# Minibinder variants against Entomospira UPF0102 protein HCT46_00805

Target sequence: MKVFTINISKKRGQQGEDFAATFLSKMGIKIIERNFKSVYGEVDIIGEVNHECLAFIEVKSWSTYQFSDLEYSISTRKRKRIIQTSHIYLLEHPEFELYQIRYDILFLTWRSKQLNYITNAFEGDGTPR

Starting binder sequence: SLLAAMDETEKNVERDPEAALDSFVAAVGREYSVEVDEGIVADFKRRARAALERAKTGTRDALSVDLFRIQFQFLGAVARDARSQ

Predicted starting complex, target first:
Amino acid sequence: MKVFTINISKKRGQQGEDFAATFLSKMGIKIIERNFKSVYGEVDIIGEVNHECLAFIEVKSWSTYQFSDLEYSISTRKRKRIIQTSHIYLLEHPEFELYQIRYDILFLTWRSKQLNYITNAFEGDGTPR
Amino acid sequence: SLLAAMDETEKNVERDPEAALDSFVAAVGREYSVEVDEGIVADFKRRARAALERAKTGTRDALSVDLFRIQFQFLGAVARDARSQ
């Protein structure tokens, strides 16, 4: 029982991101990179949409016993780190210079049995590229 | 892996839906080392059959997304039930 719970929690964390990537691919998004890190933070999934948009996607995954459904947004601090990290990515990848940029959230909740993908979940800060 | 089992189900579900769904249920039971509740299995199959019916007038991409959601919900239900046992 204890080993089962510990292993499932650790395995579910990794499986959550894998499930997210698979779901996004079935939605027509080409997965470009996962777990991109900068000095400012990290982005869970970077996806290409229709050869014209780059989506920076945060994956939020909850266990059935530890989550409150009080908020489906991410903090101002987390949004800022994602936006800053996306700017670093774009500097390193000029092939996406003319792409539209969007910031999405994919919610994976075992308790509510939901996969909720919110496109354009928050706006960037308007910083010129 | 569970993702591999999900992909295999998608490949086979139109040709032989009951066999594909049964194989997936068995794979999930093995992965979680549990006896999957009959009610949870019945609900999963009902939802999957409904998605197949909708796909007859829709696209394969729509079925792929619908089946994935239904399989994911099934995984969540099995994991939750296992903790109650």

All structures and binding effects described here are computed predictions, not measurements.

## 1. Val65→Glu, Arg69→Leu and Arg83→Val

What happens when binder helix 4 receives Val65→Glu, Arg69→Leu and Arg83→Val?

Predicted binding is reduced. In the parent sequence, Val65 rests against target Lys26 and Met27, Arg69 hydrogen-bonds to the backbone of target Leu115, and Arg83 lies near the like-charged target Arg12. Losing the first two interactions may outweigh any relief of repulsion, but the variant cannot be placed reliably.

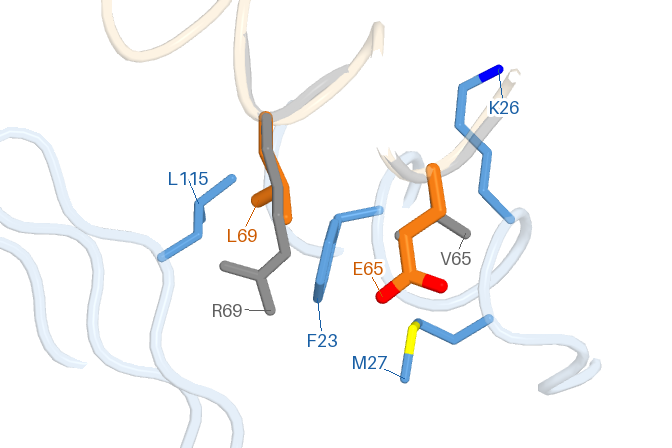
Val65→Glu and Arg69→Leu overlaid on the parent's pose by target Phe23, Lys26, Met27 and Leu115, with old side chains gray, new ones orange and target residues blue. Here and below, any dashes link polar atoms that lie close in one sampled model; only those that persist from model to model count as bonds in the text.

## 2. Phe72→Met, Gln73→Asp and Arg83→Glu

How does helix 4 fare with Phe72→Met, Gln73→Asp and Arg83→Glu?

The combination reduces predicted binding and leaves the binder's position uncertain. Phe72 ordinarily nestles among target Phe19, Leu108, Trp110 and Leu115, while Gln73 hydrogen-bonds to the backbone of target Lys113. Methionine may fill that hydrophobic patch less well, though no substitution is isolated.

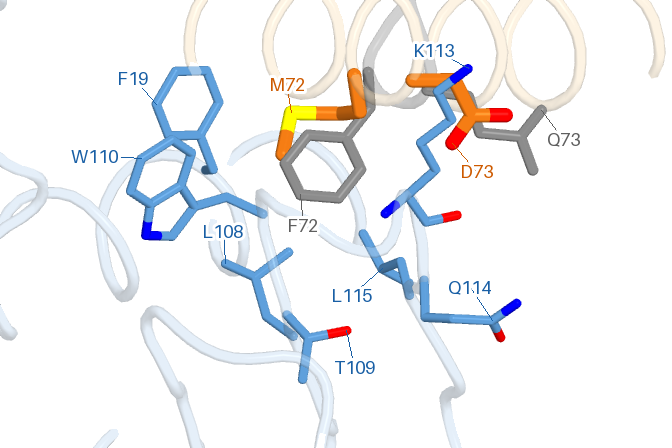
Phe72→Met and Gln73→Asp with target Phe19, Leu108, Trp110, Lys113 and Leu115.

## 3. Ser33→Gly and Arg83→Glu

What follows from pairing Ser33→Gly in a binder loop with Arg83→Glu in helix 4?

Predicted binding is improved, and this variant becomes the parent sequence. Arg83 sat near target Arg12, whereas Glu83 forms a salt bridge with target Arg111 and touches Thr5. Binder position 33 makes no lasting contact either way, so the charge reversal is the likelier, though unproven, cause.

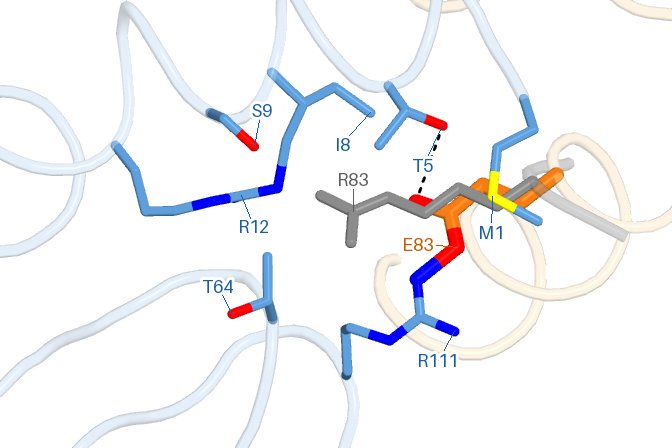
Arg83→Glu with target Thr5, Arg12 and Arg111.

## 4. Gln73→Asp and Leu75→Lys

What do Gln73→Asp and Leu75→Lys do in helix 4?

They reduce predicted binding, and no dependable complex emerges. Gln73 only grazes target Lys113 in the parent, but Leu75 lies against target Phe19. A charged lysine probably suits that nonpolar contact poorly, although the aspartate may also contribute.

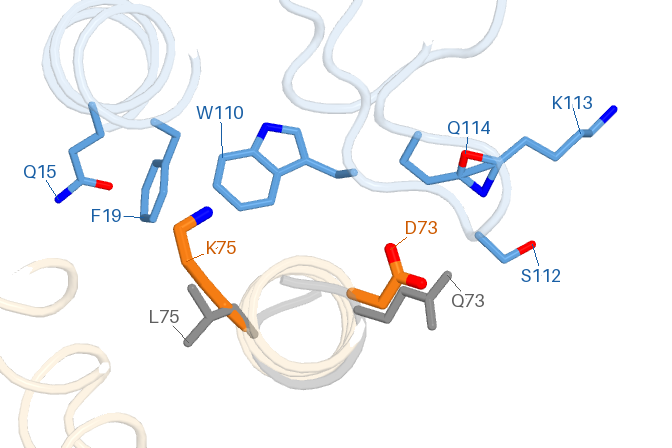
Leu75→Lys and Gln73→Asp with target Phe19, Trp110 and Lys113.

## 5. Ala79→Glu

How does Ala79→Glu in helix 4 affect the design?

It improves predicted binding and is carried forward. Alanine only brushed target Ile8, while the longer, acidic glutamate makes a salt bridge with target Lys113. That gain apparently outweighs a lost hydrogen bond between binder Ser64 and target Lys26.

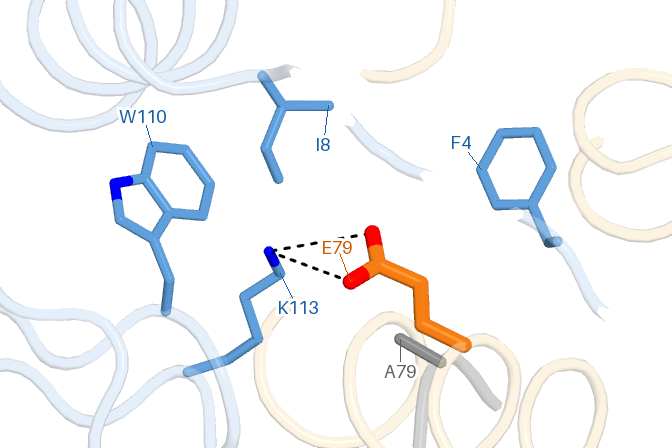
Ala79→Glu with target Phe4, Ile8, Trp110 and Lys113.

## 6. Gly76→Asp

What about Gly76→Asp, one helical turn earlier?

Predicted binding is greatly reduced. Gly76 lightly touches target Arg111 and Lys113, so an acid might seem complementary. There may simply be no room for a side chain, but the variant's placement is too uncertain to confirm this.

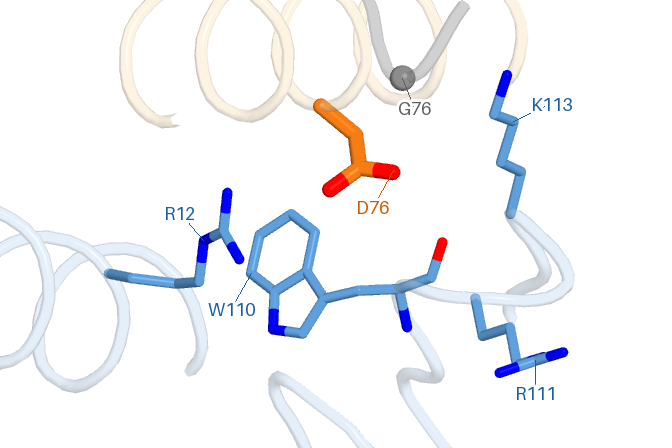
Gly76→Asp with target Arg12, Trp110, Arg111 and Lys113.

## 7. Phe72→Leu

What is the effect of Phe72→Leu in helix 4?

The result is reduced predicted binding. Leucine still meets target Phe19, Lys113 and Leu115 but no longer reaches Leu108. Binder Met6 also loses target Phe19, and binder Asp7 loses its salt bridge to target Lys26. The larger ring seems to help seat both helices.

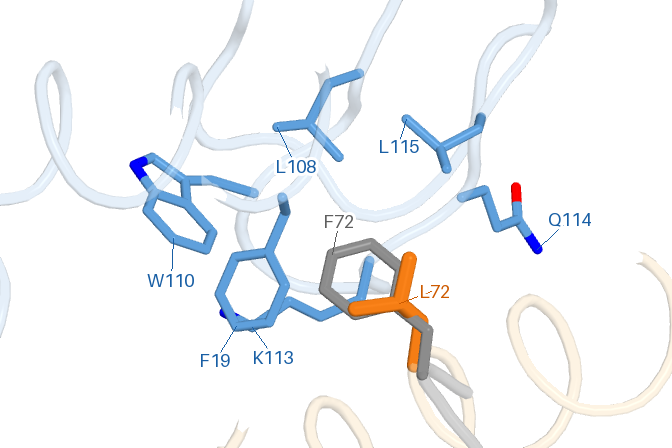
Phe72→Leu with target Phe19, Leu108, Lys113 and Leu115.

## 8. Arg80→Trp

How does the design respond to Arg80→Trp, late in helix 4?

Predicted binding is sharply reduced. Arginine contacts target Tyr65 and Arg111 and hydrogen-bonds to the latter's backbone. Tryptophan stays against Arg111 but loses the other interactions, suggesting that bulk cannot replace arginine's reach and hydrogen bonding.

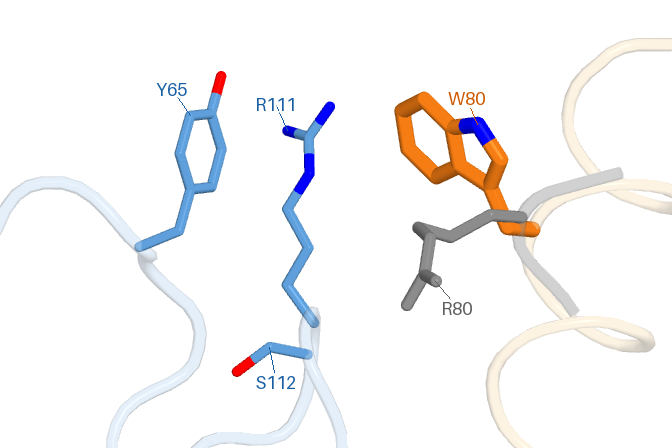
Arg80→Trp with target Tyr65, Arg111 and Ser112.

## 9. Met6→Tyr

What does Met6→Tyr do in binder helix 1?

It greatly reduces predicted binding, leaving no trustworthy bound arrangement. Flexible methionine fits against target Phe19, where a rigid, wider tyrosine may be hard to accommodate.

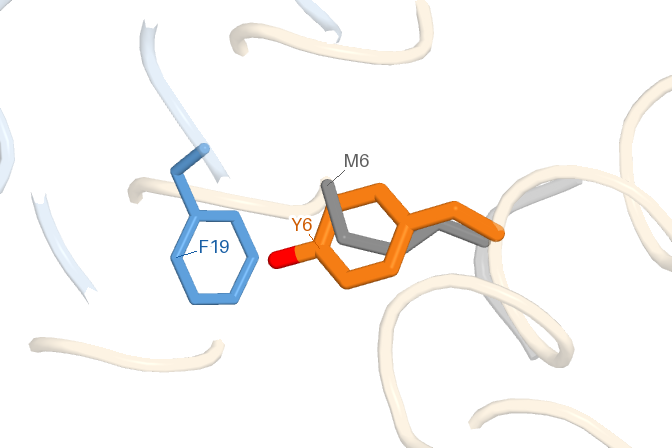
Met6→Tyr with target Phe19.

## 10. Arg69→His

What comes of Arg69→His in helix 4?

Predicted binding is strongly reduced. Histidine keeps the contact with target Phe23 but loses the hydrogen bond to the backbone of target Leu115. It is probably too short to span that distance.

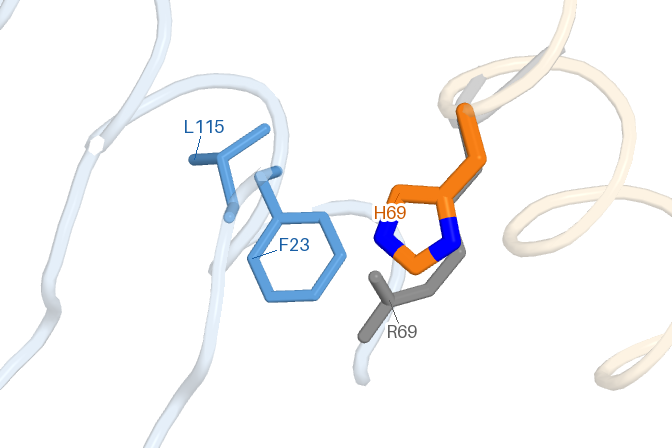
Arg69→His with target Phe23 and Leu115.

## 11. Phe68→Trp

How does the helix 4 substitution Phe68→Trp fare?

A large reduction in predicted binding follows. Phe68 sits among target Phe19, Thr22, Phe23, Lys26 and Leu115, and tryptophan loses Thr22. Binder Phe72 also parts from target Leu115, although binder Glu10 gains packing against target Lys26. The bigger ring may distort a close fit.

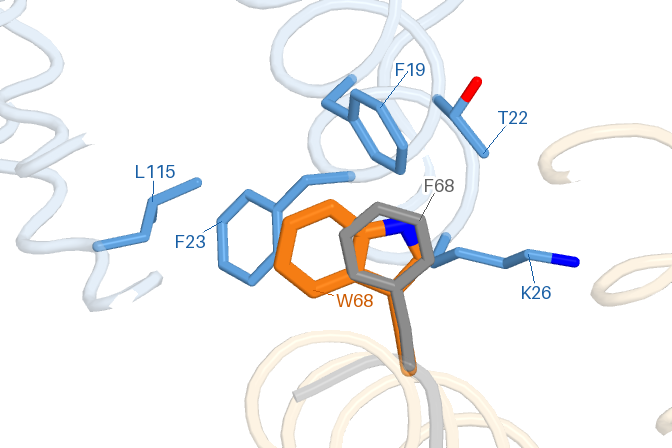
Phe68→Trp with target Phe19, Thr22, Phe23, Lys26 and Leu115.

## 12. Asp61→Asn, Phe68→Met and Arg69→Val

What if helix 4 takes Asp61→Asn, Phe68→Met and Arg69→Val together?

Predicted binding is greatly reduced, with no reliable placement. Asp61 only skims target Lys26, so the likelier causes are losing Phe68's aromatic packing and Arg69's hydrogen bond to target Leu115. Their effects cannot be separated here.

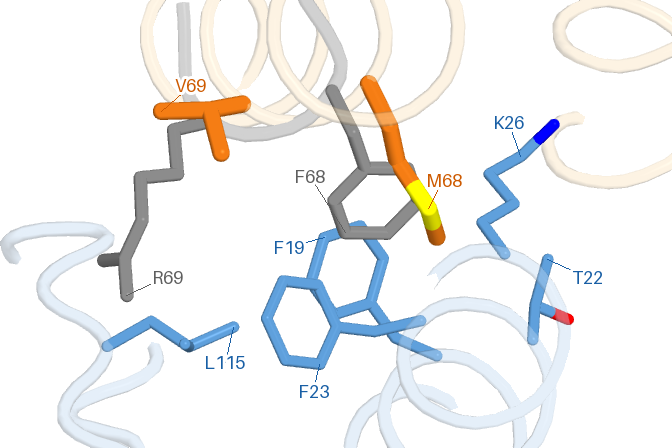
Phe68→Met and Arg69→Val with target Phe19, Phe23 and Leu115.

## 13. Glu10→Asp, Asp61→Gln and Gln73→Ser

What results from Glu10→Asp in helix 1 with Asp61→Gln and Gln73→Ser in helix 4?

Predicted binding is improved, and all three enter the parent sequence. Asp10 preserves the salt bridge with target Lys26, and Ser73, like the glutamine before it, hardly engages the target. Gln61 trades a faint contact with Lys26 for a hydrogen bond to the backbone of target Met27. That bond is a plausible cause, but it is not tested alone.

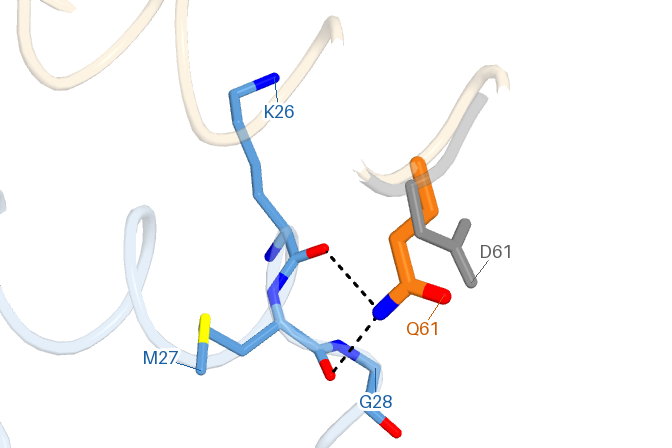
Asp61→Gln with target Lys26, Met27 and Gly28.

## 14. Phe72→Glu

What does Phe72→Glu do in helix 4?

It sharply reduces predicted binding, and the binder finds no convincing position. The substitution puts a charge where the ring met target Phe19, Leu108, Trp110 and Leu115. Burying it would probably be costly, even with target Lys113 nearby.

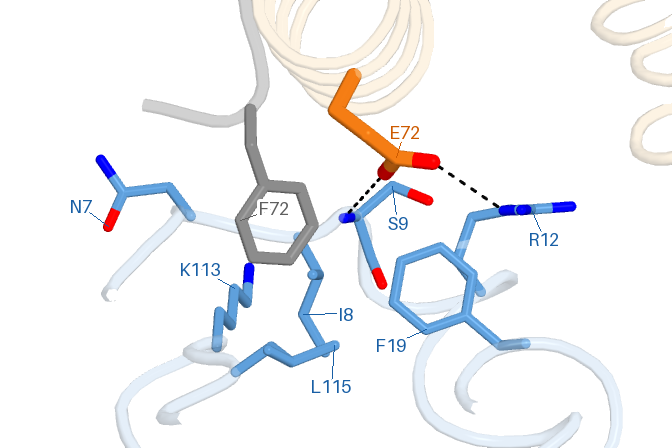
Phe72→Glu with target Arg12, Phe19, Lys113 and Leu115.

## 15. Leu2→Ile

How does Leu2→Ile, at the start of helix 1, compare with the parent?

Predicted binding is essentially unchanged, so Leu2 stays. Isoleucine settles against target Phe19, which leucine only grazed, but this closer contact seems to add little.

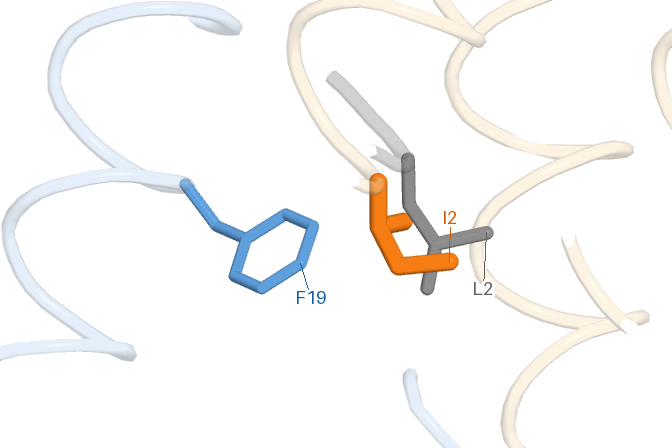
Leu2→Ile with target Phe19.

## 16. Leu3→Val

What about Leu3→Val at the neighboring position?

Predicted binding remains about the same, and Leu3 is kept. The shorter valine retains target Asp18 and Phe19 but loses Thr22. New packing of binder Leu2 against target Phe19 and binder Ser64 against target Lys26 may compensate.

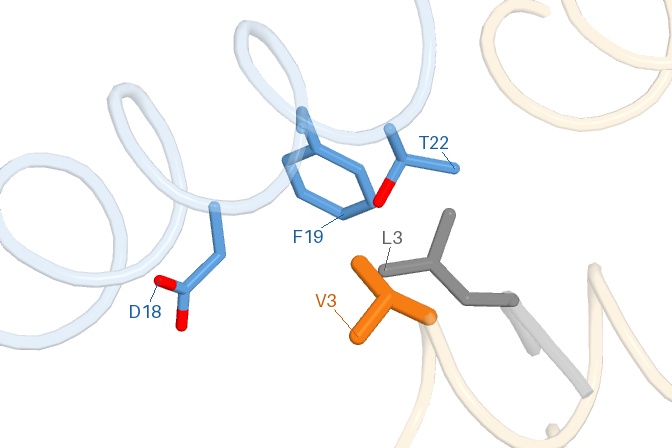
Leu3→Val with target Asp18, Phe19 and Thr22.

## 17. Met6→Gln and Leu75→Lys

What happens with Met6→Gln in helix 1 and Leu75→Lys in helix 4?

Predicted binding is greatly reduced, and the complex cannot be modelled with confidence. Both parent residues cover target Phe19. Polar replacements probably deprive that ring of its hydrophobic partners, though the share of each is unknown.

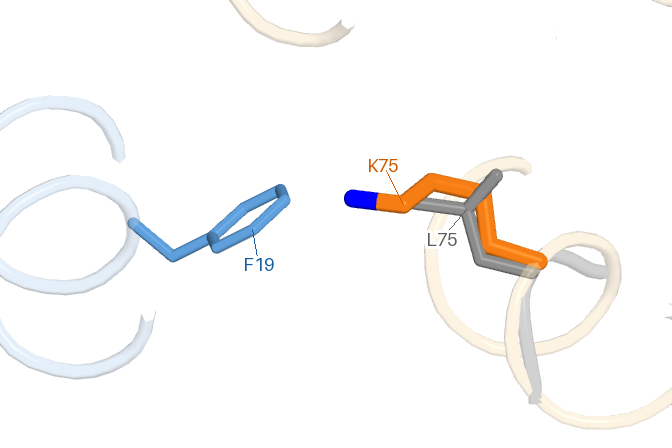
Leu75→Lys overlaid on the parent's pose beside target Phe19.

## The best design and what the target wants

The best design is variant 13, which carries Glu10→Asp, Ser33→Gly, Asp61→Gln, Gln73→Ser, Ala79→Glu and Arg83→Glu. Its predicted binding is greatly improved over the start, and its interface is modelled with confidence.

Final binder sequence: SLLAAMDETDKNVERDPEAALDSFVAAVGREYGVEVDEGIVADFKRRARAALERAKTGTRQALSVDLFRIQFSFLGAVERDAESQ

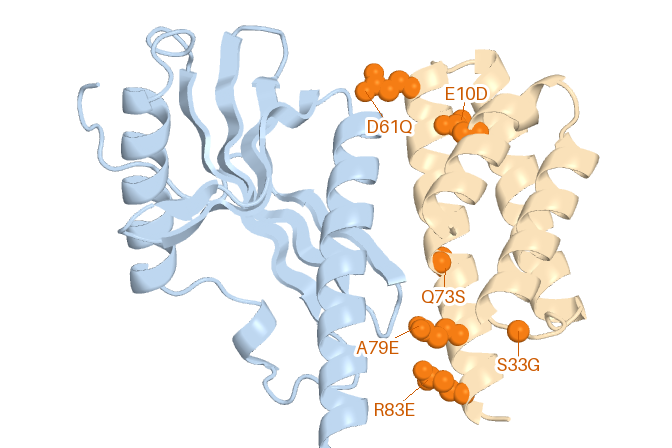
The final complex, with the target pale blue, the binder pale orange and side chains that differ from the start as orange spheres.

The predictions favor a closely fitted hydrophobic center. Binder Phe68 and Phe72 cover the patch around target Phe19 and Leu115, supported by binder Leu3, Met6 and Leu75. Binder positions 2 and 3 tolerate the conservative aliphatic substitutions tried.

Around this center, the predictions favor long side chains that hydrogen-bond to the target backbone: binder Arg69 to target Leu115, binder Arg80 to target Arg111, and possibly binder Gln61 to target Met27. Acids suit the basic rim. In the final model, binder Asp7 and Asp10 pair with target Lys26, binder Glu79 with target Arg12 and Lys113, and binder Glu83 with target Arg12.

The predictions argue against larger rings at binder positions 6 and 68, a smaller or charged residue at 72, polar residues at 6 and 75, and replacing either Arg69 or Arg80. They also favor keeping glycine over aspartate at 76, despite the positive target residues beside it.